Researcher: The target is an HTH gntR-type domain-containing protein from Actinomycetes, possibly just one domain of it: MTLDPDISTPLWRQLVDVLVARIEDGTYRKGGRLPSEVSLQQEFGVARGTVRHALQHLVAEGIAETTNGKGTYVRP

The starting design is an 85-residue minibinder: SRKAREAALKKQIAENMAKEEKISDEQNAYVKQLVAERRAQGSEPNLTEDAVFRELKANDPQYQKDMARYLELLAENDAINAELQ

Here is the predicted structure of the unmutated complex.
């Protein structure tokens, strides 16, 4: 899966949209763990800051939550 | 004892996670260093961390080596977690 750096939508926003779609289609289950930051960097070819921005957005929107060093989970 | 073994295994998980974090931190610092160096050269004033990371992912033998080690640590922790269940 590849994000498009050549369109006006920022990469972190594009990543959010993909992750939300995967949550909505059940690829990531409610209450389940999202992939690690490094795994997301590897899959999407984006820097750590871009991944963190996307995950922070999901947390701020109440879609995900971070556990104390254990990763990011989809809220039930 | 079983309880002592479980404590040792949980400690190993934590140690492996710390190694994973170190790999991630060092890669991120290197990306930032390369962006700063290449922007300073003047021909790429708008170079992004995403572009540099993508180049490393595609082309850098050290990145490939670090990712292989990262994946080994993940697999080891998966096996330990399976034993703890």
């Amino acid at each position: 899966m590849t994000l498009d750096p050549d369109i006006s939508t920022p990469l972190w926003r594009q990543l959010v949209d993909v992750l939300v779609a995967r949550i909505e289609d059940g690829t990531y289950r409610k209450g389940g763990r999202l992939p690690s930051e490094v795994s997301l960097q590897q899959e999407f070819g984006v820097a750590r800051g871009t991944v963190r921005h996307a995950l922070q957005h999901l947390v701020a929107e109440g879609i995900a939550e971070t556990t104390n060093g254990k990763g990011t989970y989809v809220r039930p | 004892s079983r309880k002592a073994r479980e404590a040792a295994l949980k400690k190993q998980i934590a140690e492996n996670m710390a190694k994973e974090e170190k790999i991630s931190d060092e890669q991120n610092a290197y990306v930032k260093q390369l962006v700063a160096e290449r922007r300073a050269q003047g021909s790429e004033p708008n170079l992004t961390e995403d572009a540099v990371f993508r180049e490393l992912k595609a082309n850098d033998p050290q990145y490939q080596k670090d990712m292989a080690r990262y994946l080994e640590l993940l697999a080891e922790n998966d096996a330990i977690n399976a034993e703890l269940q």

Where do they meet?

Modeller: The binder's first helix lies against target R48. Its second covers target L11, Q41, Q42, T50 and the loop from G45 to A47, and its third reaches S36, V38 and Q42. Every structure and outcome here is a computed prediction, with no binding measured.

Researcher: The baseline is the best design so far, and each replacement is made in it. The first trial is N to G at position 28, where the asparagine rests against target R48. Is this variant predicted to out-bind the baseline?

Modeller: No, it falls far short, and no reliable pose emerges. Glycine removes the side chain that met R48 and may also loosen the first helix.

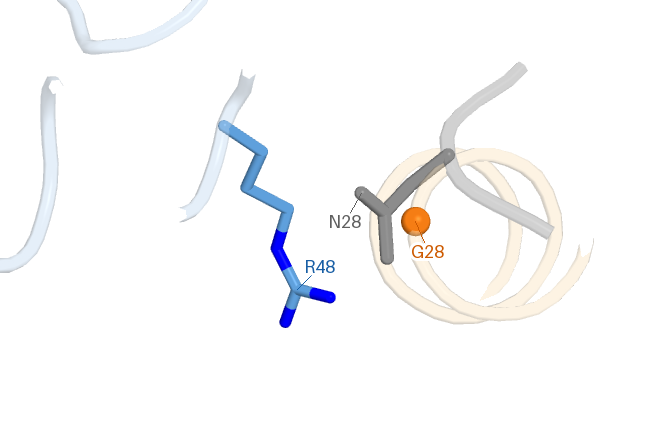
N to G at position 28 beside target R48, with the old side chain gray, the new one orange and target residues blue. Each close-up shows one of several predicted models, with close polar atoms joined by dashes; the text follows the consensus of the predictions, so the two can differ.

Researcher: Binder F53, in the second helix, lies across target Q41, G45, V46 and A47. How would binding shift with F to N at position 53?

Modeller: It would likely weaken sharply. The complex becomes uncertain, probably because a small polar amide cannot cover the surface that the ring does.

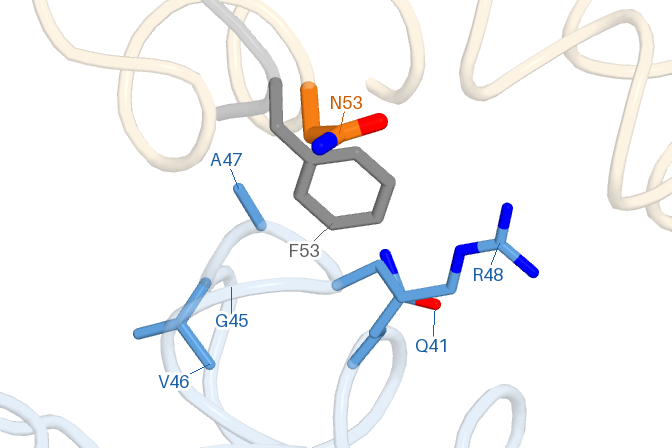
F to N at position 53, overlaid on the earlier pose, with target Q41, G45, V46, A47 and R48.

Researcher: Take N to K at position 28, again next to target R48. Is that beneficial, detrimental or neutral?

Modeller: Strongly detrimental, by prediction, with no dependable placement. Lysine brings a positive charge near an arginine, so repulsion may contribute.

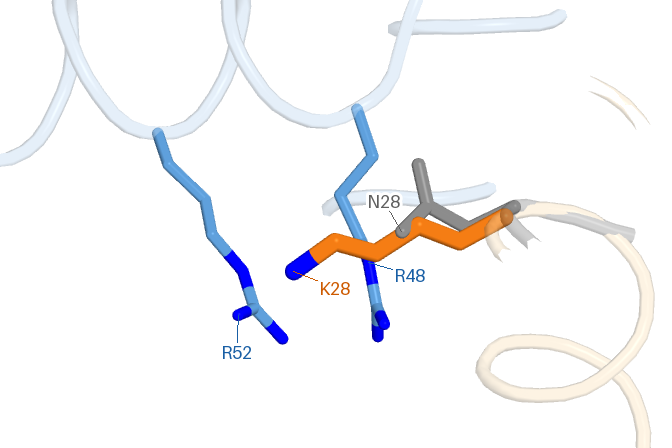
N to K at position 28, overlaid on the earlier pose, with target R48 and R52.

Researcher: Can N to T at position 28, changing that same contact with target R48, beat the baseline?

Modeller: No, it is predicted to do far worse, again without a trustworthy pose. Threonine is uncharged, so repulsion cannot explain every loss here. Asparagine's particular shape and polarity seem to matter.

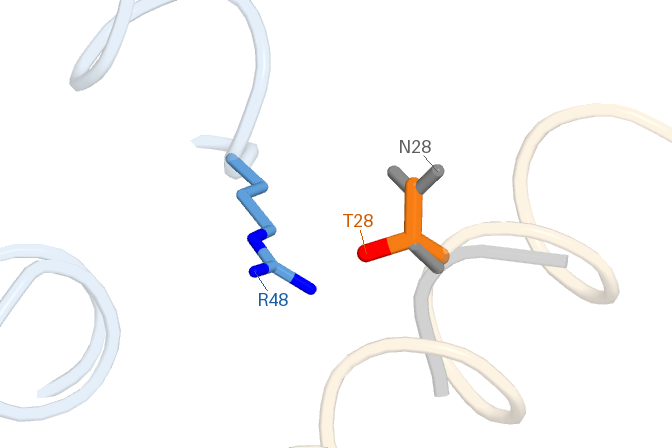
N to T at position 28, with target R48.

Researcher: Binder E49, in the second helix, only grazes target A47. What would E to Y at position 49 do to binding?

Modeller: It would likely weaken greatly, and the binder finds no convincing position. So faint a contact doesn't explain that, though added bulk or lost charge might.

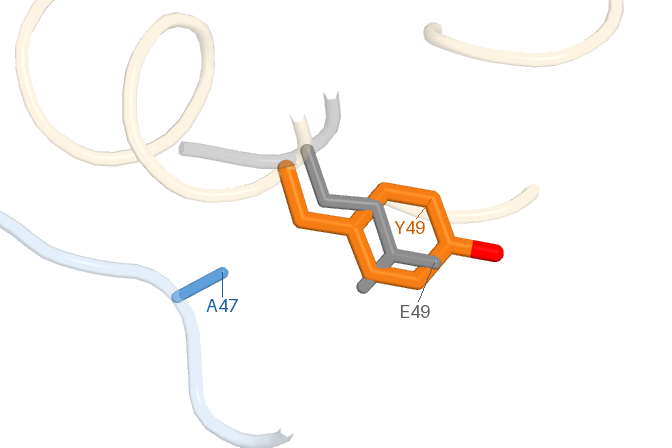
E to Y at position 49, overlaid on the earlier pose, with target A47.

Researcher: Binder R54 hydrogen-bonds to the backbone of target G45. Which label fits R to K at position 54?

Modeller: Detrimental, with a large predicted loss and no settled pose. Lysine keeps the charge, which suggests that arginine's reach and hydrogen-bonding geometry count.

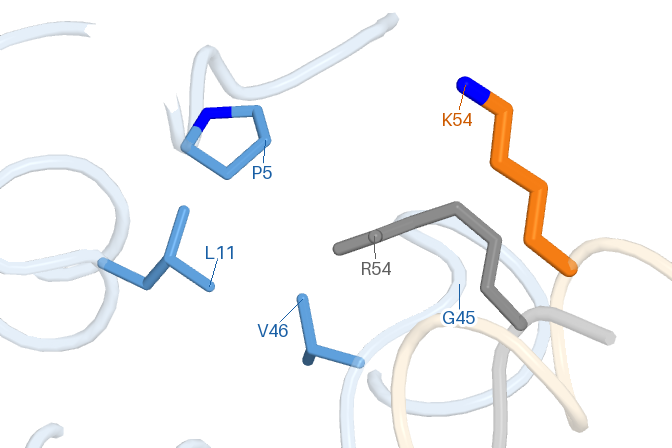
R to K at position 54, with target P5, L11, G45 and V46.

Researcher: In the third helix, binder Y70 hydrogen-bonds to target S36 and leans on V38. Can Y to M at position 70 out-bind the baseline?

Modeller: Yes, the prediction says it can, and M70 is carried forward. It keeps the V38 contact, gives up the S36 bond, and the pose shifts. Binder E20 now forms a salt bridge with target R48, while D25 and N28 lose their contacts there. Binder R54 and K57 gain hydrogen bonds to the target backbone. A flexible nonpolar chain may let the helices settle more comfortably.

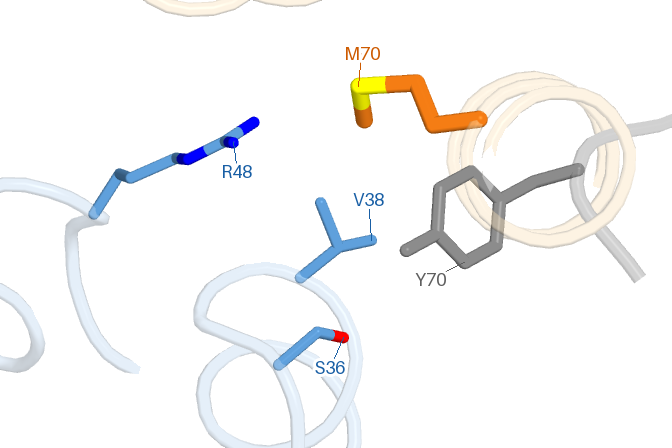
Y to M at position 70, with target S36, V38 and R48.

Researcher: On this baseline, binder E49 still just brushes target A47. How would binding respond to E to W at position 49?

Modeller: It would likely weaken a great deal, with no credible pose. Both aromatics fare badly, so a lightly touching position need not be a free space to fill.

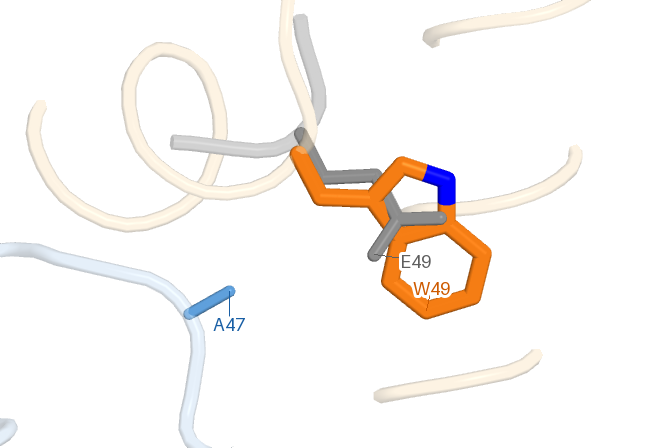
E to W at position 49, overlaid on the earlier pose, with target A47.

Researcher: Binder D50 touches target L11 and hydrogen-bonds to T50 and the A47 backbone. How would you label D to E at position 50?

Modeller: Detrimental, by a wide predicted margin. Glutamate keeps those contacts and adds packing against V46 and A47, but binder R54 and K57 each lose an interaction with target G45. The longer chain may nudge the second helix out of place.

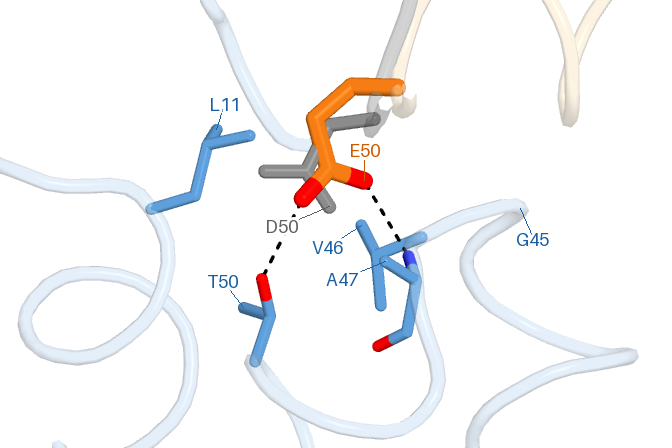
D to E at position 50, with target L11, G45, V46, A47 and T50.

Researcher: Binder M70 sits against target V38. Can M to L at position 70 improve on the baseline?

Modeller: No, it falls far short in the prediction. Leucine still touches V38, but target R48 returns from binder E20 to D25 and N28, and binder K57 loses its backbone bonds to target Q42 and E43. Perhaps the slender methionine permits a fit that branched leucine and bulky tyrosine do not.

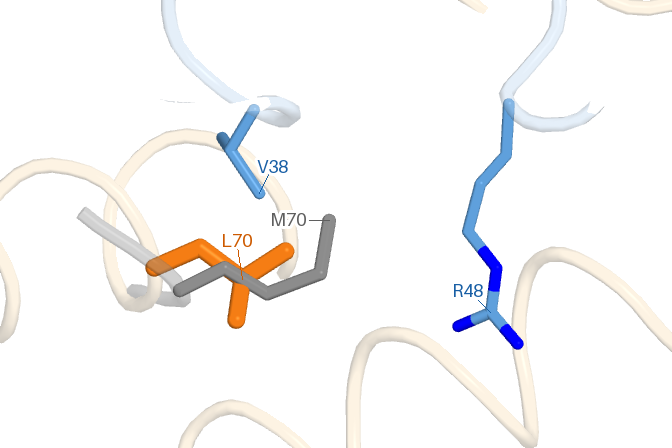
M to L at position 70, with target V38 and R48.

Researcher: Binder E20, in the first helix, has that salt bridge with target R48. How would binding change with E to D at position 20?

Modeller: It would likely weaken a lot. The bridge survives, so the contacts give no clear explanation. A shorter reach may constrain how the helix sits.

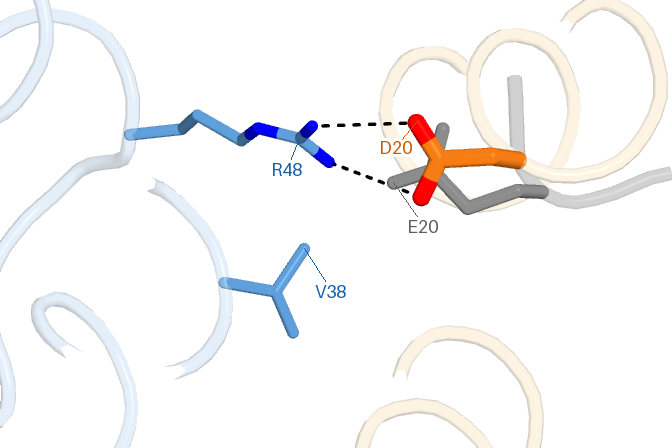
E to D at position 20, with target V38 and R48.

Researcher: Binder D50 meets target L11, A47 and T50. Is D to N at position 50 beneficial, detrimental or neutral?

Modeller: Detrimental, though the predicted loss is smaller than with glutamate. Asparagine keeps the hydrogen bonds and also touches target V46, while binder K57 loses its bond to the target E43 backbone. Both aspartate's short length and its charge appear useful.

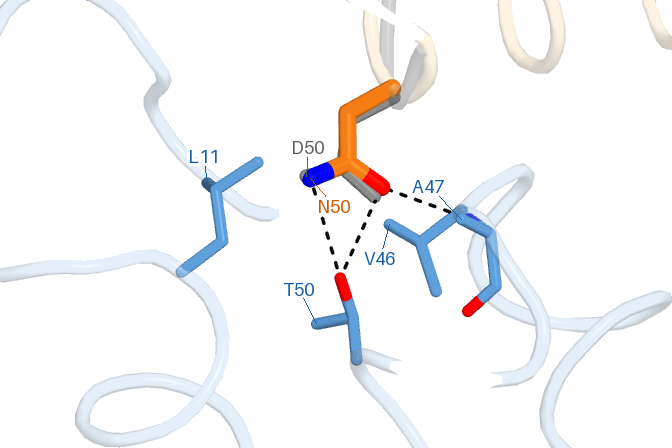
D to N at position 50, with target L11, V46, A47 and T50.

Researcher: Binder M67, in the third helix, nestles against target V38, Q41 and Q42. Can M to F at position 67 out-bind the baseline?

Modeller: Yes, it is predicted to, and F67 joins M70 in the baseline. The ring touches the same residues, plausibly covering them more fully. Binder F53 gains packing on target Q41 and G45, and D50 on V46, although R54 and K57 give up some bonds to the target backbone.

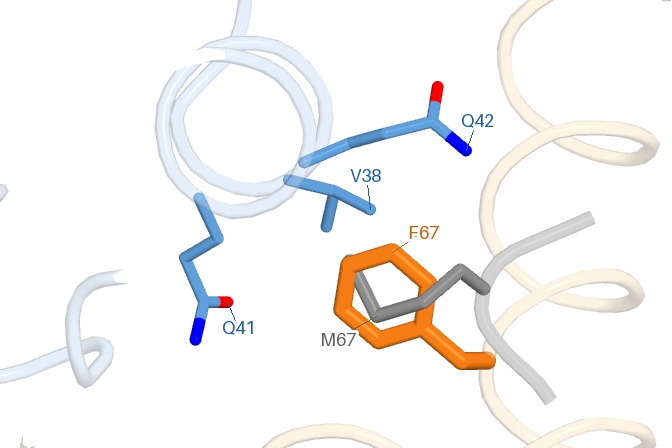
M to F at position 67, with target V38, Q41 and Q42.

Researcher: With binder F67 on target V38, Q41 and Q42, how would binding shift after F to Q at position 67?

Modeller: It would likely weaken severely. Glutamine hydrogen-bonds to Q42 but loses the ring's packing, and binder L74 comes off target V38. This patch seems to reward nonpolar coverage over a hydrogen bond.

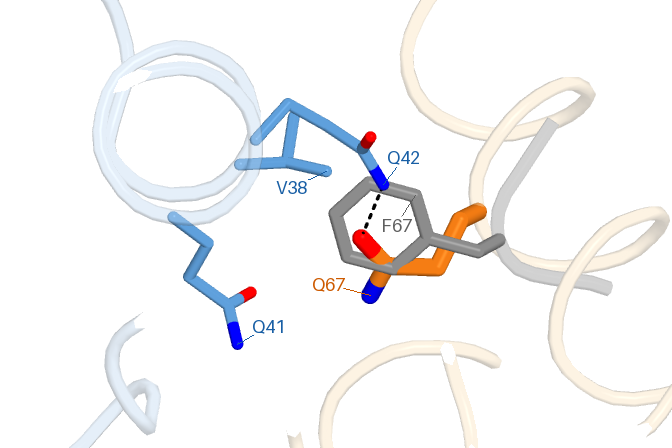
F to Q at position 67, with target V38, Q41 and Q42.

Researcher: Binder R54 touches target G45 and bonds to its backbone. What label goes with R to D at position 54?

Modeller: Detrimental, and heavily so in the prediction, which gives no firm pose. Aspartate is short and cannot ordinarily donate a hydrogen bond from its side chain. Together with the lysine result, this points to a need for arginine itself.

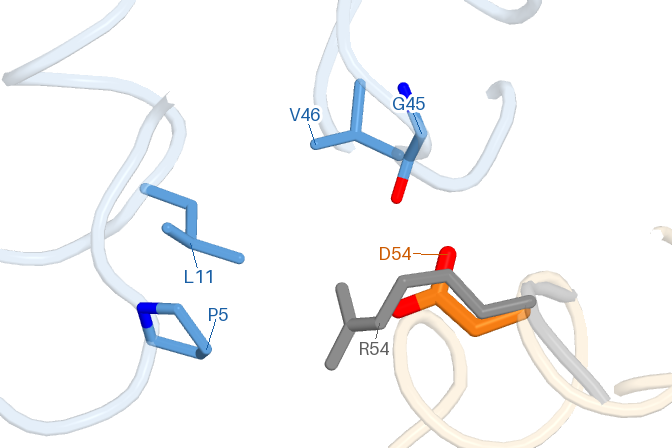
R to D at position 54, overlaid on the earlier pose, with target P5, L11, G45 and V46.

Researcher: Binder E20 pairs with target R48. Can E to Y at position 20 surpass the baseline?

Modeller: Yes, it is expected to, and Y20 is kept. Tyrosine trades the salt bridge for packing against target V38, while binder L74 loses its contact there. Given aspartate's loss, reach and nonpolar surface may matter more here than charge.

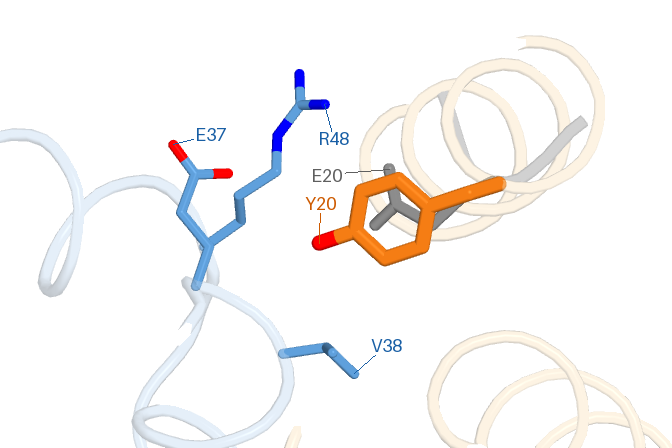
E to Y at position 20, with target E37, V38 and R48.

Researcher: Binder D78, late in the third helix, forms a salt bridge with target R33. What would D to A at position 78 do to binding?

Modeller: It would likely weaken drastically, leaving the pose unresolved. Alanine removes the bridge and the negative charge together, and either could matter.

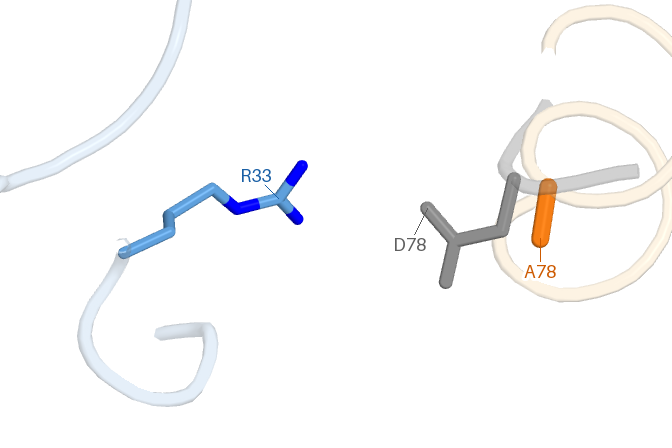
D to A at position 78, overlaid on the earlier pose, with target R33.

Researcher: And which label suits D to E at position 78, at that same bridge to target R33?

Modeller: Neutral, as predicted binding is about the same, so D78 stays. Glutamate makes no persistent target contact, which suggests that an acidic residue here matters more than a fixed bridge.

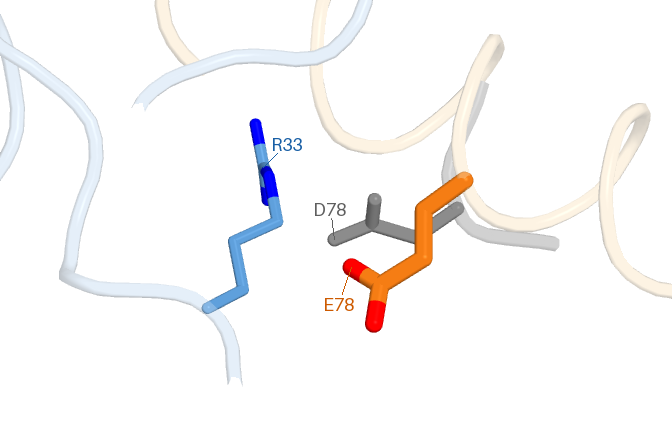
D to E at position 78, with target R33.

Researcher: Which design comes out best overall?

Modeller: The one carrying Y20, F67 and M70. It has a confidently modelled interface and is predicted to bind far better than the start. Its sequence is: SRKAREAALKKQIAENMAKYEKISDEQNAYVKQLVAERRAQGSEPNLTEDAVFRELKANDPQYQKDFARMLELLAENDAINAELQ

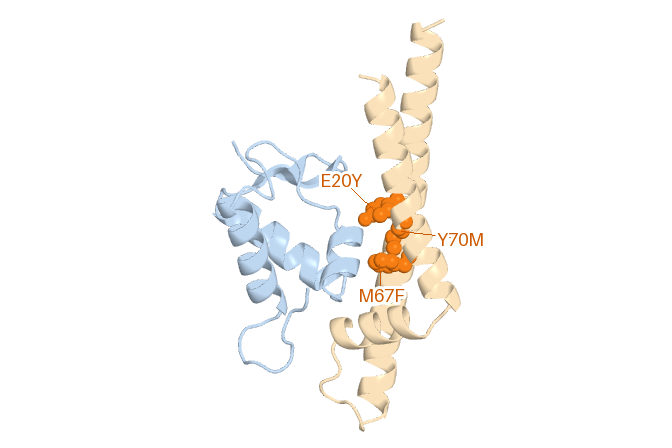
The final complex, with the target pale blue, the binder pale orange and side chains that differ from the start as orange spheres.

Researcher: What does this target want from a binder?

Modeller: The predictions favor nonpolar coverage of target V38, supplied by binder Y20, F67, M70 and L71. Aromatic rings suit positions 20 and 67, while 70 prefers flexible methionine. Along the target's G45 to A47 loop, they favor binder F53 for packing, a short acidic D50 bonding to the A47 backbone and target T50, and R54 bonding to the G45 backbone.

In the final model, target R48 is held by a hydrogen bond from binder S24, a salt bridge from D25 and packing from N28, though only N28 is tested among these. An acid is favored at binder position 78, near target R33.

The predictions argue against aromatics at binder position 49, polar amides at 53 and 67, and glycine, lysine or threonine at 28. Even conservative replacements at 20, 50, 54 and 70 can be costly, sometimes with the residue's own contacts intact.